# Designing a minibinder against PTS sugar transporter subunit IIA

The target is PTS sugar transporter subunit IIA from Eisenbacteria bacterium.

Target sequence: MTAMTLGTAPIGYDLSLCIPNLKAKGKESALAEMVSAAHLAGAIREPDLLLELLRVRERVGSTALGKGVAIPSARSVTVLAPRLVLGRTARGIEWGAADGHPVTLIFMALAPGEWREEAFHGLIARAAAVARLQRNRHRLLSAPSPEAVAEVLRGASA

Starting binder sequence: SDDEDDSDEEERERRDARSNRKFVRRVLKAAKALKKASGPGSDAFILLLHALVKKELAATEDDDED

Structure prediction before any mutation:
């Protein structure tokens, strides 16, 4: 068995890592808040190292995709199992998006260090596939619970 | 919207799943081709992936629900 074929759920699916009301007002604090939540949930070790890796990725170029979506990402030995951490904020966060829209949905894509590069890129692409559909963005923004979020993610990643 | 032409949520989910798999395959295929043309380098791939995903987002936004 390989890490990509273990378990029965689609890669990038994890109910335990939804942050429906981010308190952060800026990109740096949003990344820190999401990393802290993932750390508290037991998904990662060494949160300071992971946060720095995410910051480095942002300096290469904004992870904002437009239409209020960002997909920050890291492949790191500090990640204990693949995770897609969903952060949501109604107020919006400036993320440097080319379309000028503030970000309201953040899909933080975390992969263990031993993943092949293609598998890690596939995790990011799957998050983007969900986020590109207006129906999914609308359902995620209006979801009343983590279970409703999971239903959107499950339906889109089957 | 009050869309009455699609009353089967399961059927919609199957269409979305097929569309998403096609999108993912297209993104990964394009990224692999660029990596081969540009040589090894995760920074170049990540920038390309970001641009391809943005392009796909722009292409799909015309499909608003009525």
């Amino acid at each position: 068995m390989t890490a990509m074929t273990l378990g029965t759920a689609p890669i990038g699916y994890d109910l335990s890592l939804c942050i429906p009301n981010l308190k952060a007002k800026g990109k740096e604090s949003a990344l820190a808040e999401m990393v802290s939540a993932a750390h508290l949930a037991g998904a990662i070790r060494e949160p300071d190292l992971l946060l720095e890796l995410l910051r480095v990725r942002e300096r290469v170029g904004s992870t904002a995709l437009g239409k209020g979506v960002a997909i920050p990402s890291a492949r790191s030995v500090t990640v204990l199992a693949p995770r897609l951490v969903l952060g949501r904020t109604a107020r919006g966060i400036e993320w440097g998006a080319a379309d000028g829209h503030p970000v309201t949905l953040i899909f933080m894509a975390l992969a263990p260090g031993e993943w092949r590069e293609e598998a890690f890129h596939g995790l990011i692409a799957r998050a983007a596939a969900v986020a590109r559909l207006q129906r999914n963005r609308h359902r995620l923004l209006s979801a009343p619970s983590p279970e409703a979020v999971a239903e959107v993610l499950r339906g889109a990643s089957a | 919207s009050d869309d009455e032409d699609d009353s089967d949520e399961e059927e919609r989910e199957r269409r979305d799943a097929r569309s998403n798999r096609k999108f993912v395959r297209r993104v990964l295929k394009a990224a692999k081709a660029l990596k081969k043309a540009s040589g090894p380098g995760s920074d170049a791939f990540i920038l390309l992936l970001h641009a391809l995903v943005k392009k796909e987002l722009a292409a799909t936004e015309d499909d608003d629900e009525d």

All structures and binding outcomes here are computed predictions, and none has been measured.

## Val53→Leu and Leu57→Val

In the binder's second helix, Val53 rests on target Leu65, and Leu57 on target Arg132. Is binding preserved with both swaps?

Prediction: Preserved and greatly improved. The longer Leu53 reaches target Ala128 as well as Leu65. Val57 keeps Arg132, adds target Leu65 and Lys67, and forms a backbone hydrogen bond with Lys67. Moving bulk between neighboring helical turns probably improves the fit, though neither swap can be credited alone. This candidate becomes the running best.

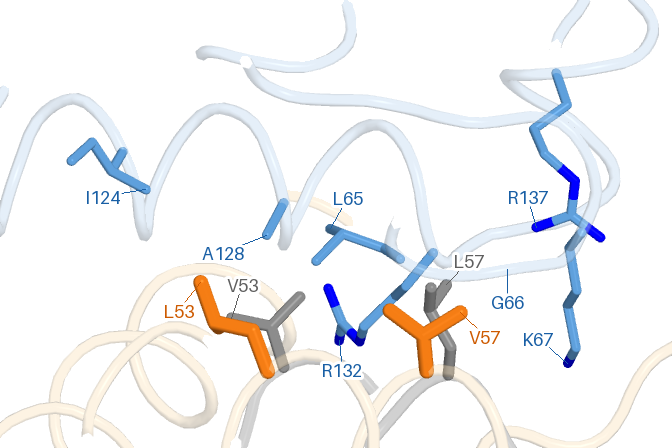
Val53→Leu and Leu57→Val near target Leu65, Lys67, Ala128 and Arg132, with old side chains gray, new ones orange and target residues blue. Only one of the repeated predictions is pictured each time, with dashes for its possible hydrogen bonds; the description keeps to bonds found in a majority of the models.

## Asp62→Glu and Asp64→His

In the binder's tail, Asp62 forms salt bridges with target Lys67 and Arg137, while Asp64 grazes target Gln134. Do these swaps compromise binding relative to the running best?

Prediction: Yes, they compromise it. Glu62 keeps both bridges and His64 has no lasting contact, so the contacts offer little explanation.

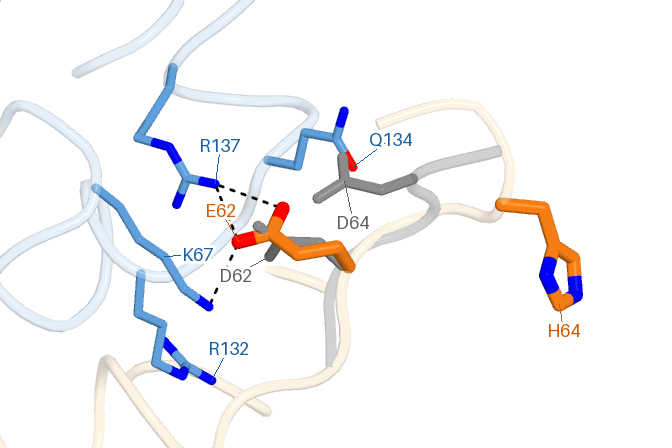
Asp62→Glu and Asp64→His near target Lys67, Gln134 and Arg137.

## Phe23→Tyr and Phe45→Ile

Binder Phe23, in the first helix, lies against target Ala128, Ala129 and Arg132. Phe45, in the second, meets target His121. Is this candidate a stronger binder than the running best?

Prediction: No, much weaker. Both new residues keep the same partners. Tyrosine's hydroxyl may be costly to bury beside the alanines, but the pair leaves the cause open.

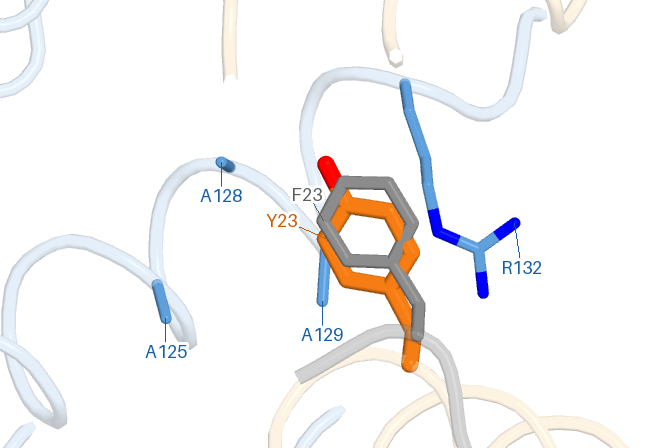
Phe23→Tyr beside target Ala125, Ala128, Ala129 and Arg132.

## Glu9→Tyr and Lys54→Glu

Binder Glu9 pairs with target Arg135, and Lys54 leans on target Leu65. Does binding survive these swaps?

Prediction: Yes, it is essentially preserved. Tyr9 loses the salt bridge, suggesting that it is dispensable. Glu54 still touches Leu65, probably through the carbon stem it shares with lysine. The running best stays.

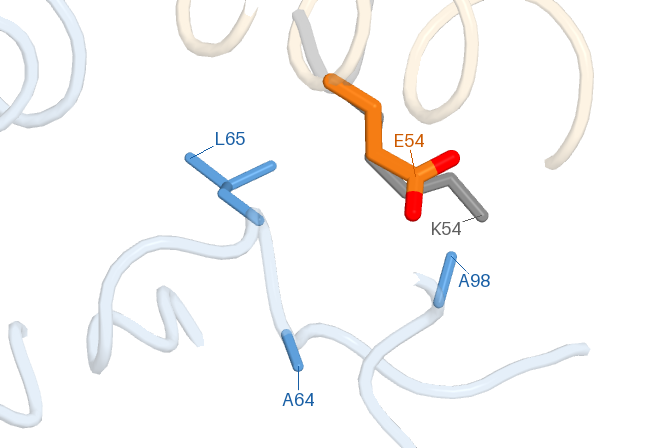
Lys54→Glu near target Ala64, Leu65 and Ala98.

## Leu49→Gln and Asp62→Glu

Binder Leu49 sits against target His121 and Ile124, and Asp62 bridges target Lys67 and Arg137. Do the swaps compromise binding?

Prediction: Yes, severely. Glu62 retains its bridges, but Gln49 loses Ile124, and binder Ile46 loses target Phe120 and Ile124. A polar amide probably disrupts this hydrophobic cluster, although Glu62 may contribute.

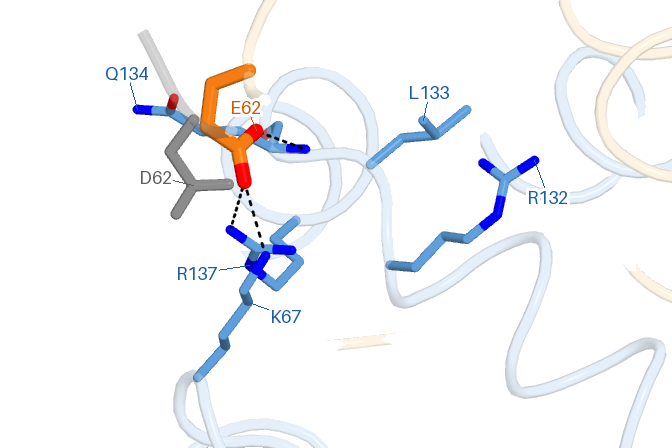
Asp62→Glu near target Lys67, Gln134 and Arg137.

## Ala17→Glu and Ser19→Asn

Binder Ala17 brushes target Ala156 and Ala158, while Ser19 hydrogen-bonds to target Arg132. Is this candidate stronger than the running best?

Prediction: No, equivalent. Glu17 makes no steady contact and Asn19 only skims Arg132, so the original contacts seem to contribute little. Neither swap is kept.

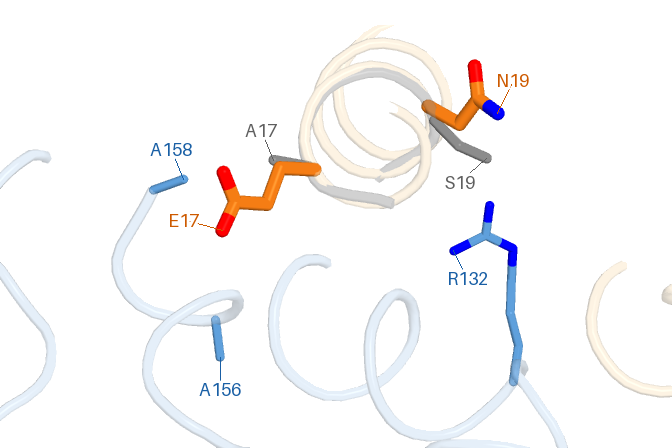
Ala17→Glu and Ser19→Asn near target Arg132, Ala156 and Ala158.

## Phe23→Tyr and Leu53→Tyr

Binder Phe23 and Leu53 both touch target Ala128, with Leu53 also on target Leu65. Is binding preserved with two tyrosines?

Prediction: No, it is sharply reduced. Tyr23 keeps its partners. Tyr53 leaves Ala128 and hydrogen-bonds to the backbone of target Gly66 and Ala131, and the binder shifts. The ring may be too large here, though Tyr23 has now appeared in two large losses.

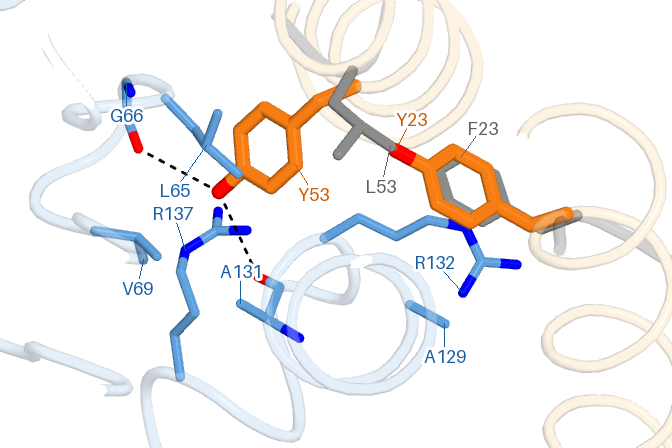
Phe23→Tyr and Leu53→Tyr near target Leu65, Gly66, Ala129, Ala131 and Arg132.

## Glu9→Pro and Asp62→Ser

Binder Glu9 pairs with target Arg135, and Asp62 with target Lys67 and Arg137. Does replacing both acids compromise binding?

Prediction: Yes, it does. Neither new residue holds a contact. Since Tyr9 was tolerated, the lost bridges at position 62 are the likelier cause, though proline could also disturb the first helix.

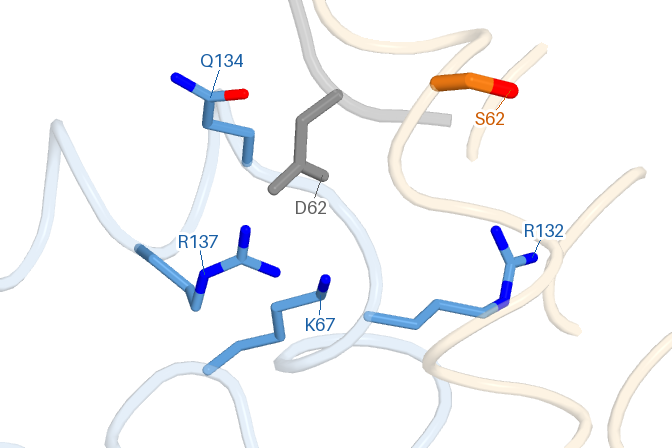
Asp62→Ser near target Lys67, Gln134 and Arg137.

## Val24→Thr and Phe45→Ser

Binder Val24 nestles against target Ala125 and Arg126, and Phe45 against target His121. Is this candidate a stronger binder?

Prediction: No, weaker. Thr24 touches the target helix only lightly, while Ser45 trades His121 for a hydrogen bond to target Glu117. Replacing valine's methyl with a hydroxyl may loosen a nonpolar contact, but the swaps are not separated.

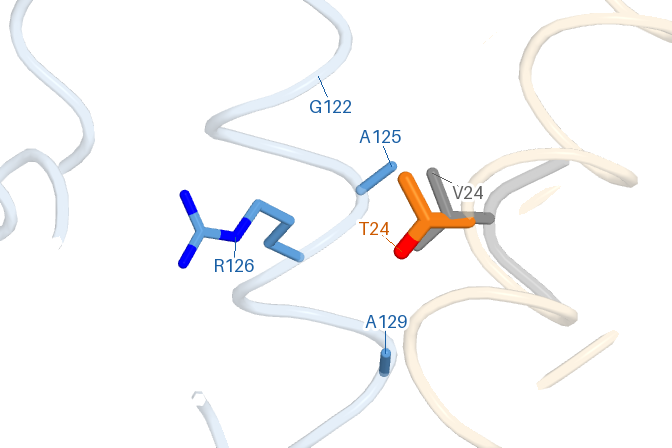
Val24→Thr beside target Gly122, Ala125, Arg126 and Ala129.

## Leu49→Glu and Asp63→Thr

Binder Leu49 contacts target His121 and Ile124, while Asp63 has a backbone hydrogen bond with target Gln134. Is binding preserved?

Prediction: No, it falls steeply. Thr63 scarcely reaches Gln134. Glu49 hydrogen-bonds to His121 but loses Ile124, and binder Ile46 again loses target Phe120 and Ile124. As with glutamine, polarity at position 49 seems poorly suited to this patch.

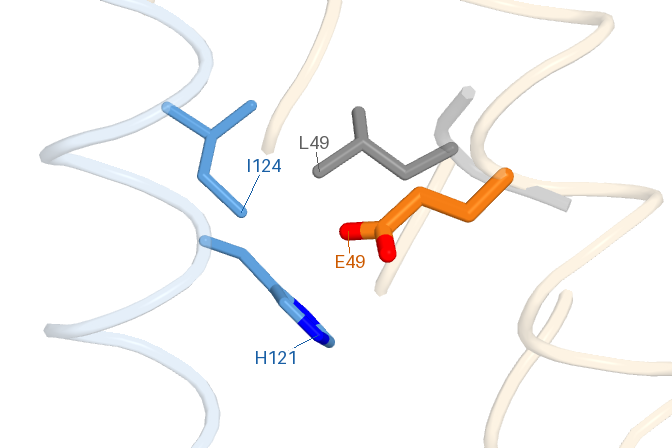
Leu49→Glu beside target His121 and Ile124.

## Arg12→Lys and Val57→Ile

Binder Arg12 lies against the like-charged target Arg135. Val57 contacts target Leu65, Lys67 and Arg132. Do these conservative swaps compromise binding?

Prediction: Yes, they do. Lys12 makes only glancing contact. Ile57 keeps valine's partners, yet binder Ile46 loses target Phe120 and Ile124. The extra carbon at position 57 may change how the helix seats.

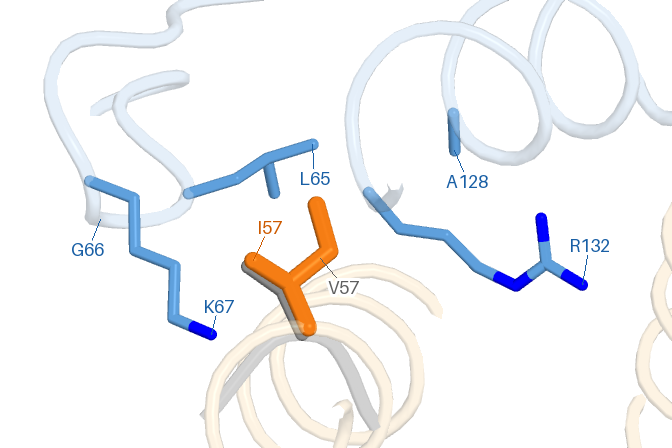
Val57→Ile near target Leu65, Lys67, Ala128 and Arg132.

## Arg12→Leu and Phe45→Gly

Binder Arg12 touches target Arg135, and Phe45 touches target His121. Is this candidate stronger than the running best?

Prediction: No, equivalent, and it is not kept. Leu12 stays on Arg135 without the repulsion, while Gly45 makes little contact. Unless the effects cancel, the ring at position 45 is dispensable, which points toward Tyr23 and Thr24 in the earlier losses.

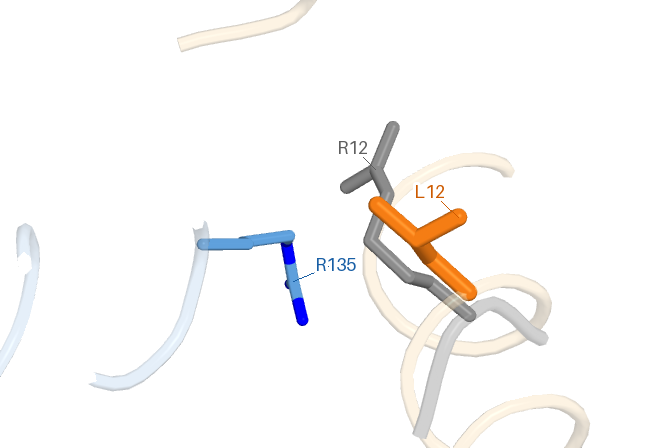
Arg12→Leu beside target Arg135.

## Phe45→Gln and Asp62→Asn

Binder Phe45 meets target His121, and Asp62 bridges target Lys67 and Arg137. Is binding preserved with two amides?

Prediction: No, it is reduced. Gln45 still reaches His121, but Asn62 has no steady partner. Asparagine resembles aspartate without the charge, so the missing salt bridges are a plausible cause.

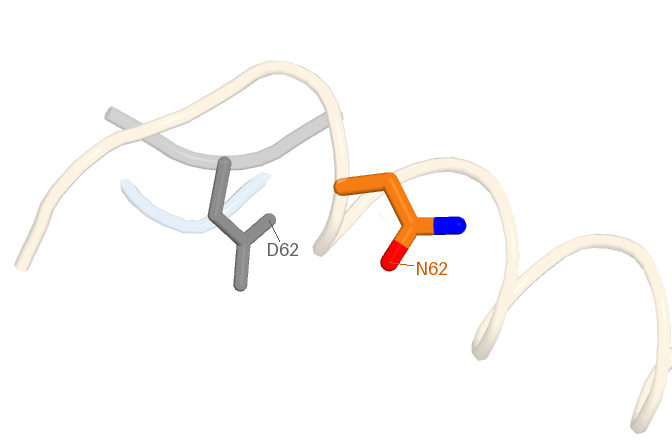
Asp62→Asn, with the old binder laid onto the new pose and no target residue close enough to draw.

## Glu13→Asn and Val57→Gln

Binder Glu13 grazes target Arg139, while Val57 sits among target Leu65, Lys67 and Arg132. Do these swaps compromise binding?

Prediction: Yes, heavily. Asn13 gains hydrogen bonds to target Arg135 and Arg139, but Gln57 keeps only a faint touch on Lys67, and the binder shifts. Position 57 probably needs a compact nonpolar group.

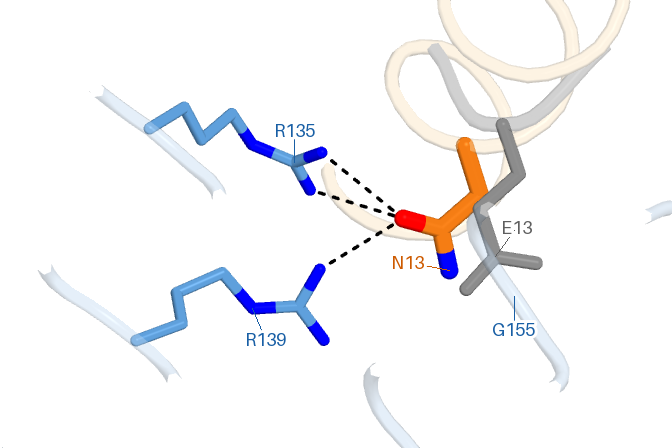
Glu13→Asn near target Arg135, Arg139 and Gly155.

## Glu13→Asp and His50→Tyr

Binder Glu13 only skims target Arg139. His50 touches target Thr63 and Leu65 and hydrogen-bonds to the backbone of target Ser62 and Thr63. Is this candidate a stronger binder?

Prediction: Yes, stronger. Asp13 forms salt bridges with target Arg135 and Arg139. Tyr50 contacts target Arg57, Thr63, Leu65 and Ile124, and hydrogen-bonds to target Ser73 and the Ile71 backbone. Its ring appears to fill a pocket that also offers partners for the hydroxyl. Either swap may contribute, and both enter the running best.

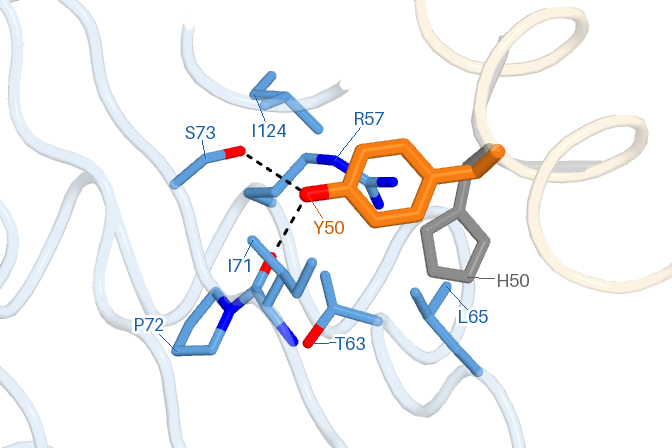
His50→Tyr among target Arg57, Thr63, Leu65, Ile71, Ser73 and Ile124.

## Arg12→Glu and Ile46→Leu

Binder Arg12 adjoins target Arg135, and Ile46 rests on target Phe120, His121 and Ile124. Is binding preserved?

Prediction: No, it is greatly reduced. Glu12 gains a salt bridge to Arg135, but binder Glu9 loses its own. Leu46 retains only Phe120, suggesting that its different branching fits less well.

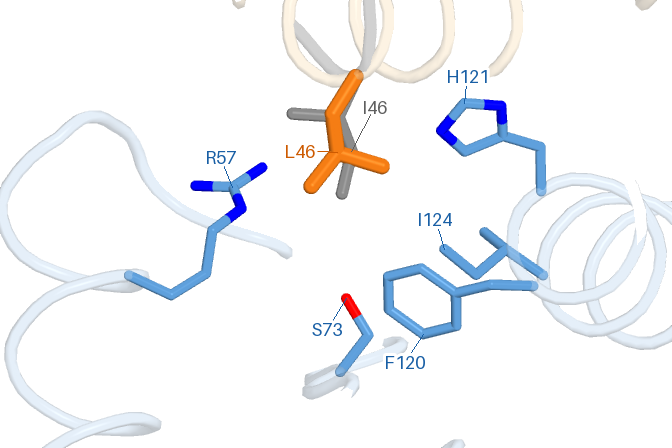
Ile46→Leu near target Phe120, His121 and Ile124.

## Ser1→Asn and Glu65→Ile

Ser1 and Glu65, at opposite ends of the binder, have no steady target contact. Do these swaps compromise binding?

Prediction: No, the candidate matches the running best, which stays. The new residues also lack contacts, probably explaining the tolerance.

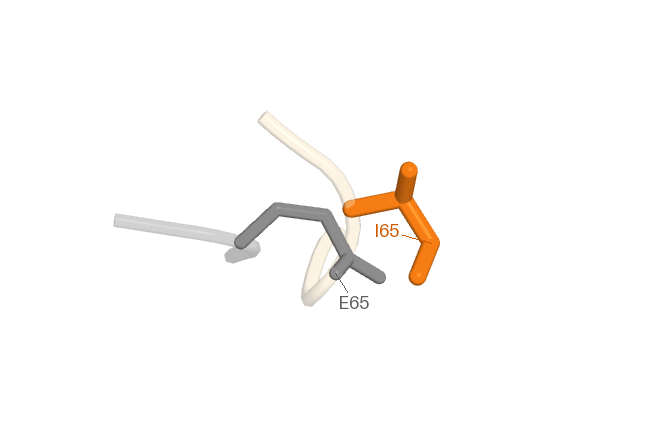
Glu65→Ile, with no target residue close enough to draw.

## Ile46→Leu and Glu65→Ile

Binder Ile46 touches target Phe120, His121 and Ile124, while Glu65 has no regular partner. Is this candidate stronger than the running best?

Prediction: No, weaker. Leu46 again keeps only Phe120. Because Ile65 was just tolerated and still makes no contact, the loss most likely comes from position 46.

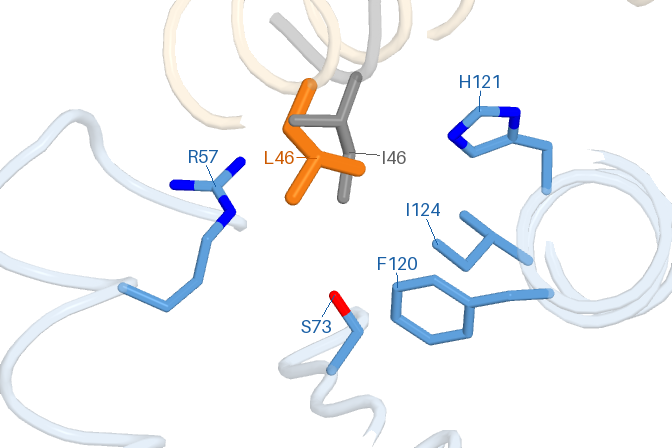
Ile46→Leu beside target Phe120, His121 and Ile124.

## Arg12→Glu and Asp16→Ala

Binder Arg12 lies against target Arg135, while Asp16 forms a salt bridge with that arginine and touches target Leu133. Is binding preserved?

Prediction: No, it is reduced. Neither new residue holds a contact, and binder Glu9 loses Arg135 too. Losing Asp16's contacts may matter, as may crowding Glu12 among other acids.

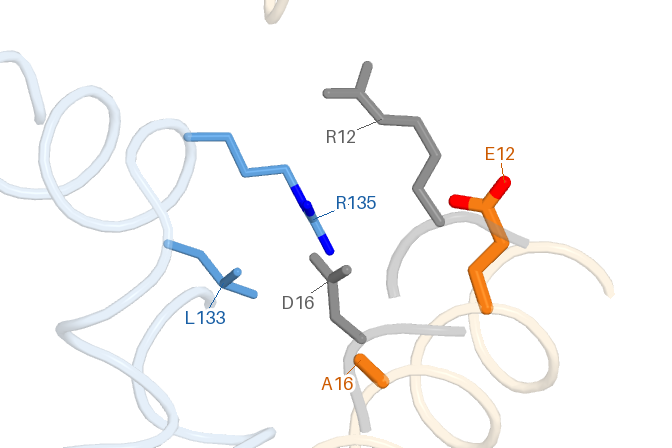
Arg12→Glu and Asp16→Ala near target Leu133 and Arg135.

## The final design and what the target favors

The overall best carries Val53→Leu, Leu57→Val, Glu13→Asp and His50→Tyr. It is predicted to bind far better than the start, with a confidently modelled interface.

Final binder sequence: SDDEDDSDEEERDRRDARSNRKFVRRVLKAAKALKKASGPGSDAFILLLYALLKKEVAATEDDDED

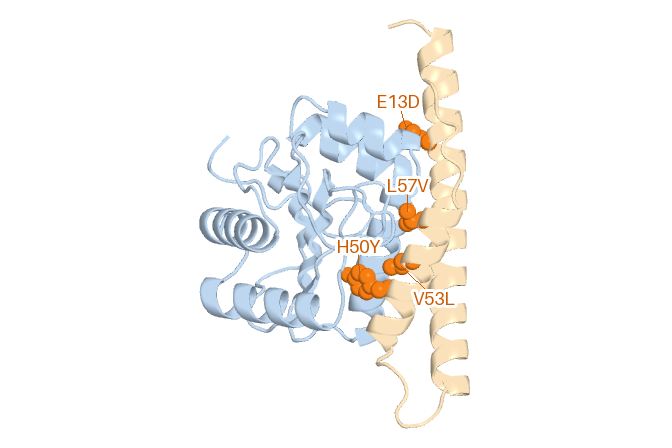
The final complex, with the target pale blue, the binder pale orange and side chains that differ from the start as orange spheres.

The predictions favor a closely fitted, largely hydrophobic face on the binder's second helix, though paired swaps make most single-position preferences inferences. Binder Ile46 and Leu49 cover the patch around target Phe120, His121 and Ile124. Tyr50 supplies a ring and hydrogen bonds near target Ile71 and Ser73, while Leu53 and the smaller Val57 flank target Leu65. On the first helix, nonpolar Phe23 and Val24 suit the target's alanine-rich surface.

Around this core, the predictions favor short acids facing basic residues: binder Asp13 and Asp16 toward target Arg135, and Asp62 toward target Lys67 and Arg137. Binder positions 1, 9, 17, 19, 45, 54 and 65 each accept at least one substitution.

The predictions argue against polar groups at binder positions 23, 24, 49 and 57, tyrosine at 53, glutamate at 12 and any tested replacement of Asp62. Even leucine at 46 or isoleucine at 57 appears unfavorable, so shape seems to matter as much as hydrophobicity.